# Mutations in a minibinder against a bdelloid BTB domain-containing protein

The starting design was a 76-residue minibinder with three helices, modelled against a BTB domain-containing protein from Bdelloidea. Its long third helix lay along a helical stretch of the target, supported by the second helix and the loop between them. All structures were computed, and calculation rather than experiment decided whether a mutation strengthened binding, weakened it or left it alone.

Target sequence: MPRKVGNILLNVEGRYFQVDRHLLASQSIYFRVLFRSKSKRDKHGAILIPGNADRFGLIIDYLTGEYQLTNGQLESIIADGATLYNIPSLVYLSQFKTKYEARDKQRVQEVQRTMQKMDKLNRELTNLEAYIDHIRREQNY

Starting binder sequence: MKIGGIELTGKNAKEIEKILEAFRKGKTTPNETLEAIFDIVLKKGDSKEELQALMAYAILMEQKIEELKEKIKELK

The predicted pose of the binder on its target:
């Protein structure tokens, strides 16, 4: 069976995730470095990834933007996103939370929700710009 | 001043406005813009300035998305 471009199989704690390789590399410095290296794959073609399977599923939901995480869900992934997967928006939220949580927890939650919205908008903008470039290349060669 | 109905207040408002205007004019990418906002607010701002800046930036991004959608209609 031919391998699909942009799809990759990951194994986190024995759970399998089929995810968009380009989504991960664009949003995670850990995955960008990982995918530039030769990685061992198990017999199912999956790359072993450190972390917790439930939280990784939420990280994928966060990155795709298909599901808006609750405040509790978002808080549950900030540490992994910042320290394991080096996702810049989650690194920022980790630093912001550390600085302000004791003084203004409600404001921290509002910033967290706004950042999730910002990442979704950034992906939509990037996709639209790519689509316009595709159209122009077909017209102007 | 105001961006998208969001009044930027606080001691770093002018610097944040310059960052957001650079994005509006297409001089910076979304990631560059967000990083510049983070640097100011984490180092010398407060949580109110951060929320204001992020809300204003979200509005600018929504406006840019609408502009691109209209451009696609014209190209088709």
């Amino acid at each position: 069976m031919p391998r699909k471009v942009g799809n990759i199989l990951l194994n986190v704690e024995g759970r399998y995730f089929q995810v968009d390789r380009h989504l991960l590399a664009s949003q995670s410095i850990y995955f960008r470095v990982l995918f530039r290296s030769k990685s061992k794959r198990d017999k199912h073609g999956a790359i072993l990834i450190p972390g917790n399977a439930d939280r990784f599923g939420l990280i994928i939901d966060y990155l795709t933007g298909e599901y808006q995480l609750t405040n509790g869900q978002l808080e549950s992934i900030i540490a992994d996103g910042a320290t394991l997967y080096n996702i810049p928006s989650l690194v920022y939220l980790s630093q912001f939370k550390t600085k302000y949580e004791a003084r203004d927890k409600q404001r921290v939650q509002e910033v967290q929700r706004t950042m999730q919205k910002m990442d979704k908008l950034n992906r939509e903008l990037t996709n639209l710009e790519a689509y316009i470039d595709h159209i122009r290349r077909e017209q102007n060669y | 001043m105001k961006i998208g109905g969001i009044e930027l207040t606080g001691k770093n408002a002018k610097e944040i406005e310059k960052i957001l205007e650079a994005f509006r004019k297409g001089k910076t990418t979304p990631n560059e813009t967000l990083e510049a906002i983070f640097d100011i607010v984490l180092k010398k701002g407060d949580s109110k300035e951060e929320l204001q800046a992020l809300m204003a930036y979200a509005i600018l991004m929504e406006q840019k998305i609408e502009e691109l959608k209209e451009k696609i209609k014209e190209l088709k």

At one end of the interface, binder Phe38, Leu42, Ser47 and Glu50 met an aromatic patch formed by target Tyr92, Phe96 and Tyr100. Further along, binder Met61, Ile65, Leu68, Ile72 and Leu75 followed a hydrophobic stripe running from target Met118 to Ile135. Each mutant was made from the running best binder, initially the starting design, and compared with it.

Mutant 1. With p.Met61Trp, predicted binding was much weaker. Met61 had rested against target Met118, Leu121 and Asn122, whereas the mutant could not be placed reliably. The rigid indole was probably too bulky for a site that accepted a flexible chain.

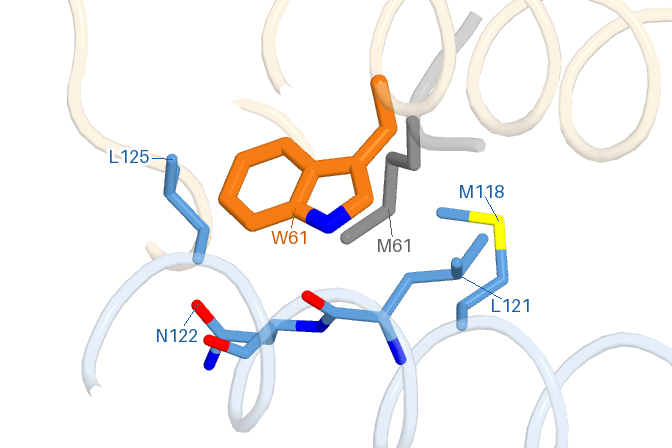
Binder p.Met61Trp beside target Met118, Leu121, Asn122 and Leu125, with the old side chain gray, the new one orange and target residues blue. Throughout, dashed lines are the polar contacts of just the one model drawn; the text follows the consensus of the predictions, so the two can differ.

Mutant 2. The p.Phe38Tyr mutant was predicted to bind more weakly. Phe38 had packed against target Tyr92 and Met115. The tyrosine's position was uncertain, but burying its hydroxyl in this largely nonpolar spot may have been costly.

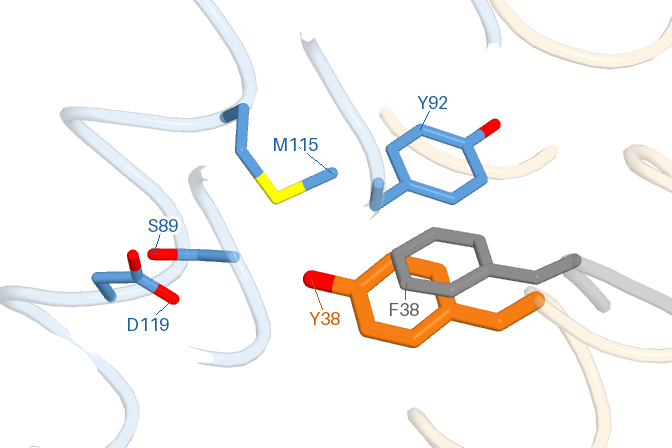
Binder p.Phe38Tyr with target Ser89, Tyr92, Met115 and Asp119.

Mutant 3. The modelled interface improved with p.Asp46Ser, and this mutant became the running best. Both residues only grazed target Tyr100, but binder Val41 gained packing with target Phe96 and a backbone hydrogen bond to Tyr100, while binder Glu35 reached target Tyr92. A small, neutral residue may have let the loop and neighbouring helix settle closer.

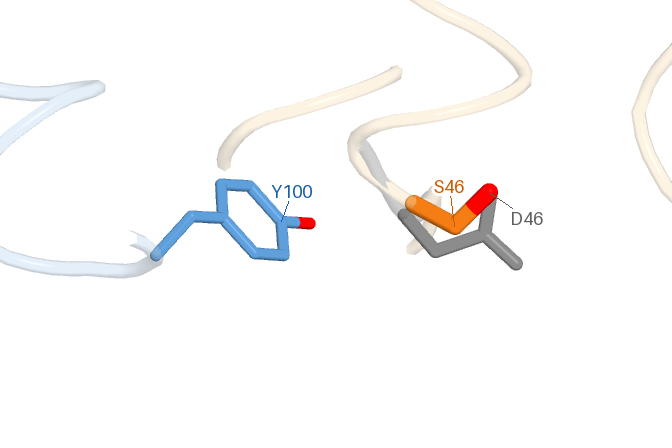
Binder p.Asp46Ser next to target Tyr100.

Mutant 4. For p.Phe38Met + p.Leu51Tyr, the predicted effect was strongly negative. Phe38 had touched target Tyr92, Phe96 and Met115, and Leu51 had touched target Arg107, Glu110 and Val111. No dependable arrangement emerged, so the cause could have been the lost ring at 38, the added bulk at 51, or both.

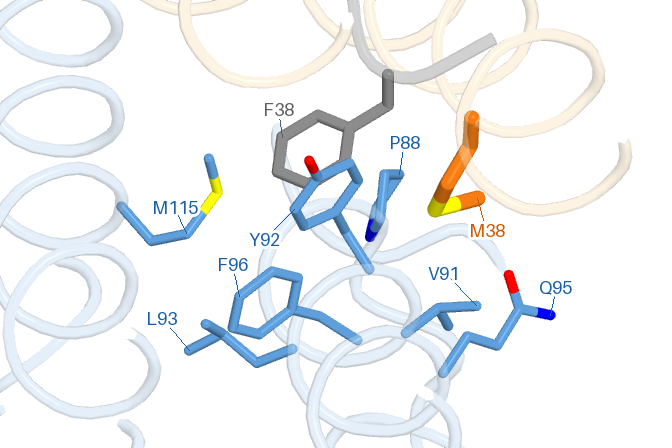
Binder p.Phe38Met among target residues including Tyr92, Gln95, Phe96 and Met115.

Mutant 5. Predicted binding was weaker after p.Met61Gln. Of methionine's partners, target Met118, Leu121 and Asn122, glutamine kept only Leu121. Elsewhere some contacts formed and others vanished, including that of binder Val41 with target Phe96. In this setting the amide apparently gave up hydrophobic packing without earning a hydrogen bond.

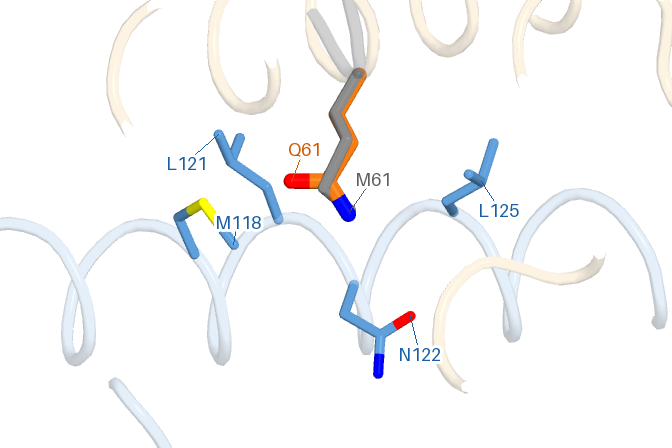
Binder p.Met61Gln with target Met118, Leu121, Asn122 and Leu125.

Mutant 6. The modelled interface deteriorated sharply with p.Ser47Asp. Ser47 had nestled against target Phe96 and Tyr100 and hydrogen-bonded to target Asp104 and Arg107. The mutant's placement was unresolved, though a carboxylate beside Asp104 would plausibly be repelled.

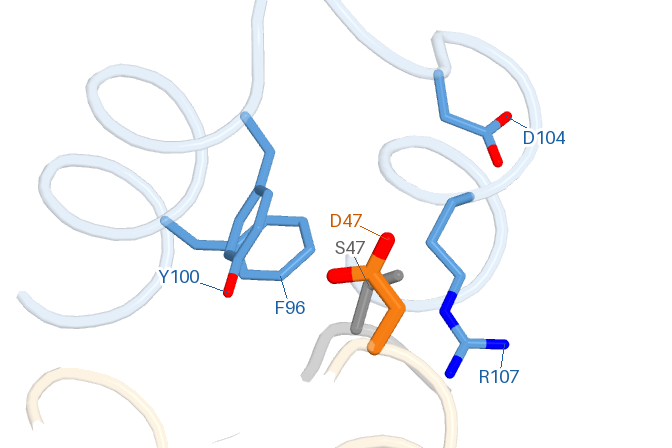
Binder p.Ser47Asp with target Phe96, Tyr100, Asp104 and Arg107.

Mutant 7. The predicted effect of p.Leu75Ile was negative. Isoleucine kept both the packing against target Ile135 and the backbone hydrogen bond to Gln139, so local contacts did not explain the result. Far away, binder Val41 lost its hold on target Phe96 and Tyr100.

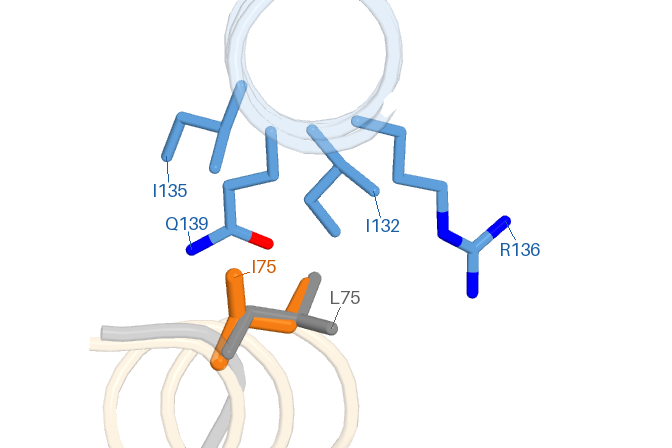
Binder p.Leu75Ile beside target Ile132, Ile135, Arg136 and Gln139.

Mutant 8. With p.Glu35Lys, predicted binding was essentially unchanged, and the mutation was not kept. Glu35 had leaned on target Tyr92, which lysine scarcely reached. Neither that contact nor the sign of the charge seemed to matter much.

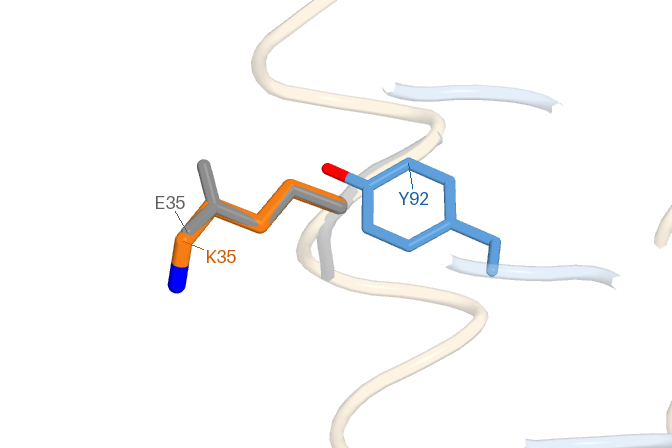
Binder p.Glu35Lys next to target Tyr92.

Mutant 9. The p.Ser47Val + p.Ala58Tyr mutant was predicted to bind far more weakly. Ser47 had hydrogen-bonded to target Asp104 and Arg107, and Ala58 had just brushed target Met118 and Leu121. The new contacts could not be established. Branched valine may have fitted poorly, or tyrosine may have crowded the helices apart.

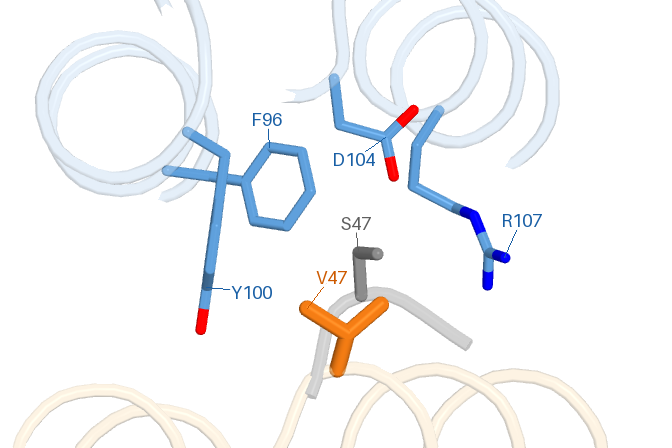
Binder p.Ser47Val with target Phe96, Tyr100, Asp104 and Arg107.

Mutant 10. Combining p.Gly45Tyr + p.Leu51Ala made predicted binding much weaker. The Gly45 backbone had hydrogen-bonded to target Tyr100, and Leu51 had covered target Arg107, Glu110 and Val111. The mutant gave no trustworthy model. Tyrosine might have strained a turn suited to glycine, and alanine might have left a gap, but the two effects were not separated.

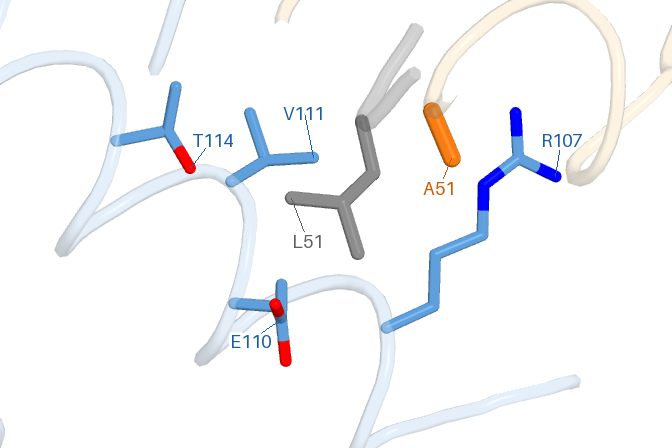
Binder p.Leu51Ala with target Arg107, Glu110, Val111 and Thr114.

Mutant 11. The p.Ser47Pro mutant was predicted to bind more tightly and became the running best, retaining Ser46. Proline gave up serine's hydrogen bonds but packed against target Phe96, Tyr100, Asp104 and Arg107. Target Tyr92 gained a hydrogen bond from binder Glu50 and contact with binder Leu42, while losing binder Leu34 and Glu35. Proline often suits the start of a helix, and here it may have steadied the third helix while filling the site without a charge.

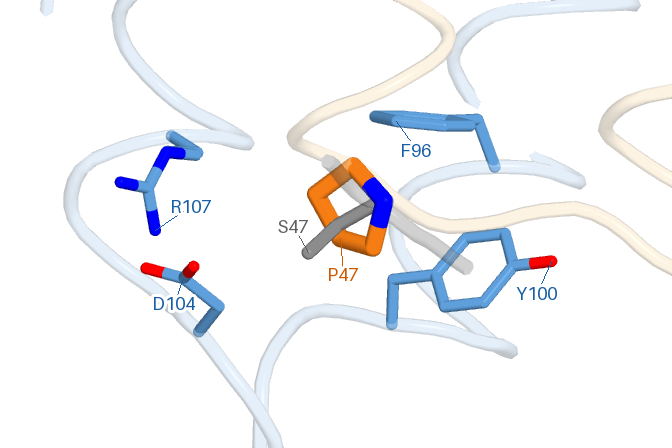
Binder p.Ser47Pro with target Phe96, Tyr100, Asp104 and Arg107.

Mutant 12. With p.Glu50Tyr + p.Ile65Met, the modelled interface deteriorated. Tyr50 reached target Met115 but lost glutamate's hydrogen bond and packing with target Tyr92. Met65 kept isoleucine's partners, target Glu124, Leu125 and Leu128, yet nearby binder Lys69 lost its salt bridge to Glu124. Either polar loss could have contributed.

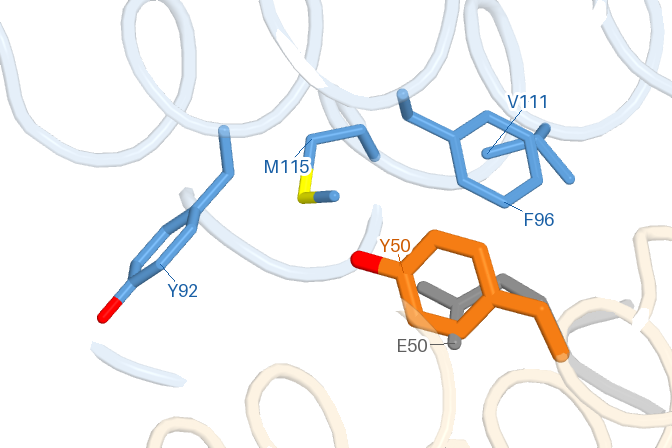
Binder p.Glu50Tyr beside target Tyr92, Phe96, Val111 and Met115.

Mutant 13. Predicted binding was stronger with p.Ala58Val + p.Met61Gln, and both mutations joined the running best. Valine kept alanine's contact with target Met118 and added Lys117. Gln61 retained packing against target Leu121 and Leu125 and hydrogen-bonded to the Met118 backbone and to Asn122, which also bonded to binder Tyr57. Glutamine alone had been unfavourable in mutant 5, so Val58, or the Pro47 acquired since, may have helped its amide find partners. Val58 was never tested alone.

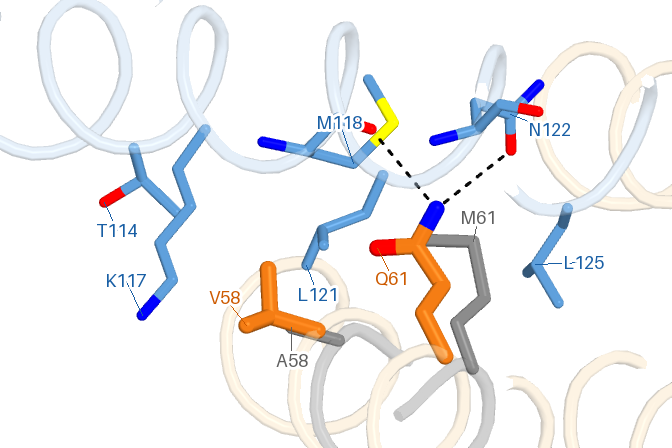
Binder p.Ala58Val + p.Met61Gln with target Lys117, Met118, Leu121, Asn122 and Leu125.

Mutant 14. The pair p.Lys64Arg + p.Leu68His had a strongly negative predicted effect. Arg64 still touched target Leu125, and His68 kept target Leu128 and Ile132 while adding a hydrogen bond to Glu129. However, distant binder Pro47, Lys48 and Glu50 each lost some packing. A polar ring on the hydrophobic stripe may have been costly, but the contacts did not clearly account for so large a drop or single out either mutation.

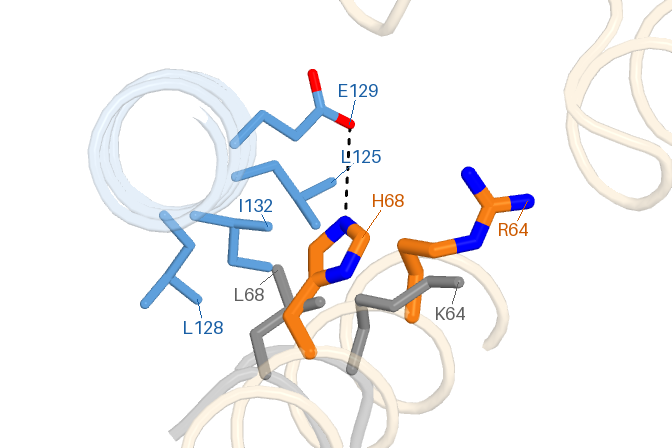
Binder p.Lys64Arg + p.Leu68His with target Leu125, Leu128, Glu129 and Ile132.

Mutant 15. After p.Pro30Ser, the binder was predicted to bind more weakly. Pro30 had lain against target Leu125 and Glu129. Serine kept Leu125 and hydrogen-bonded to target Asn122 and Thr126, but binder Tyr57 and Gln61 lost their bonds to Asn122. The new hydroxyl appeared to compete for a partner that was already well served.

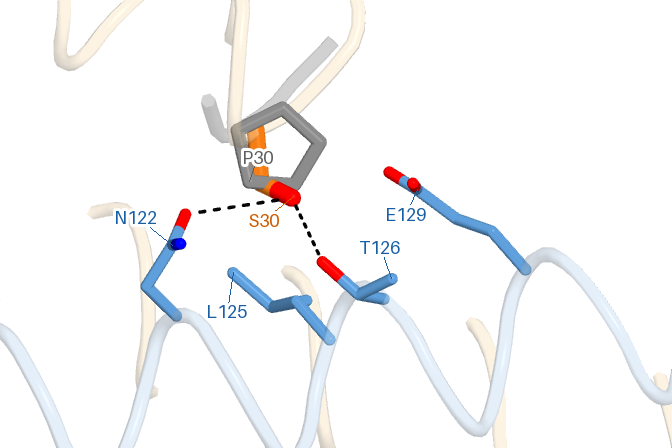
Binder p.Pro30Ser beside target Asn122, Leu125, Thr126 and Glu129.

Mutant 16. The modelled interface deteriorated with p.Leu51Phe + p.Leu75Asn. Phe51 kept target Glu110 but traded Val111 for Arg107, which parted from binder Lys48. Asn75 made no lasting contact where leucine had held target Ile135 and Gln139. Lost hydrophobic packing at either site could have been responsible.

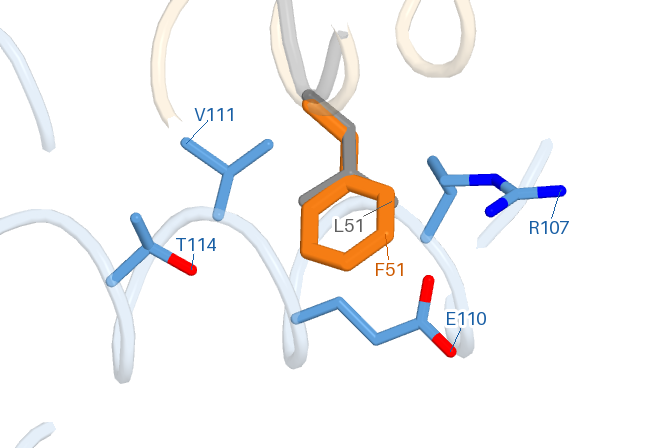
Binder p.Leu51Phe with target Arg107, Glu110, Val111 and Thr114.

The best design overall was mutant 13, carrying p.Asp46Ser + p.Ser47Pro + p.Ala58Val + p.Met61Gln. It was predicted to bind much more tightly than the starting design, and its interface was modelled with confidence.

Final binder sequence: MKIGGIELTGKNAKEIEKILEAFRKGKTTPNETLEAIFDIVLKKGSPKEELQALMAYVILQEQKIEELKEKIKELK

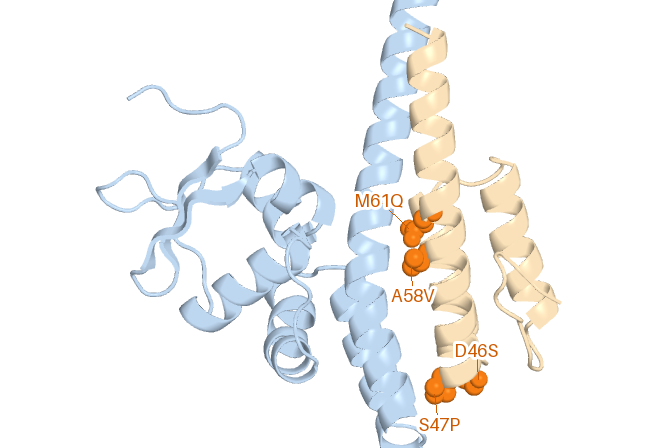
The whole final complex, with the target pale blue, the binder pale orange and side chains that differ from the start as orange spheres.

At the target's aromatic patch, the predictions favoured a binder with phenylalanine at 38, neutral serine at 46 and proline at 47. The best model also kept binder Gly45 bonded to target Tyr100, binder Glu50 bonded to target Tyr92 and binder Leu51 against target Val111, although these positions were changed only in pairs. In the middle, the predictions favoured binder Val58 together with Gln61, sharing target Asn122 with binder Asn31 and Tyr57, and proline over serine at 30. Along the remaining stripe, the favoured design used aliphatic side chains at 65, 68, 72 and 75, with leucine preferred to isoleucine at 75, and salt bridges from binder Glu62 and Lys69 to target Lys117 and Glu124, respectively.

The predictions argued against tryptophan at binder position 61, tyrosine at 38, an acidic residue at 47, and new polar groups that displaced existing hydrogen bonds. With less certainty, because the mutations came in pairs, they also disfavoured aromatic residues at 45, 50, 51 and 58 and polar residues at 68 and 75.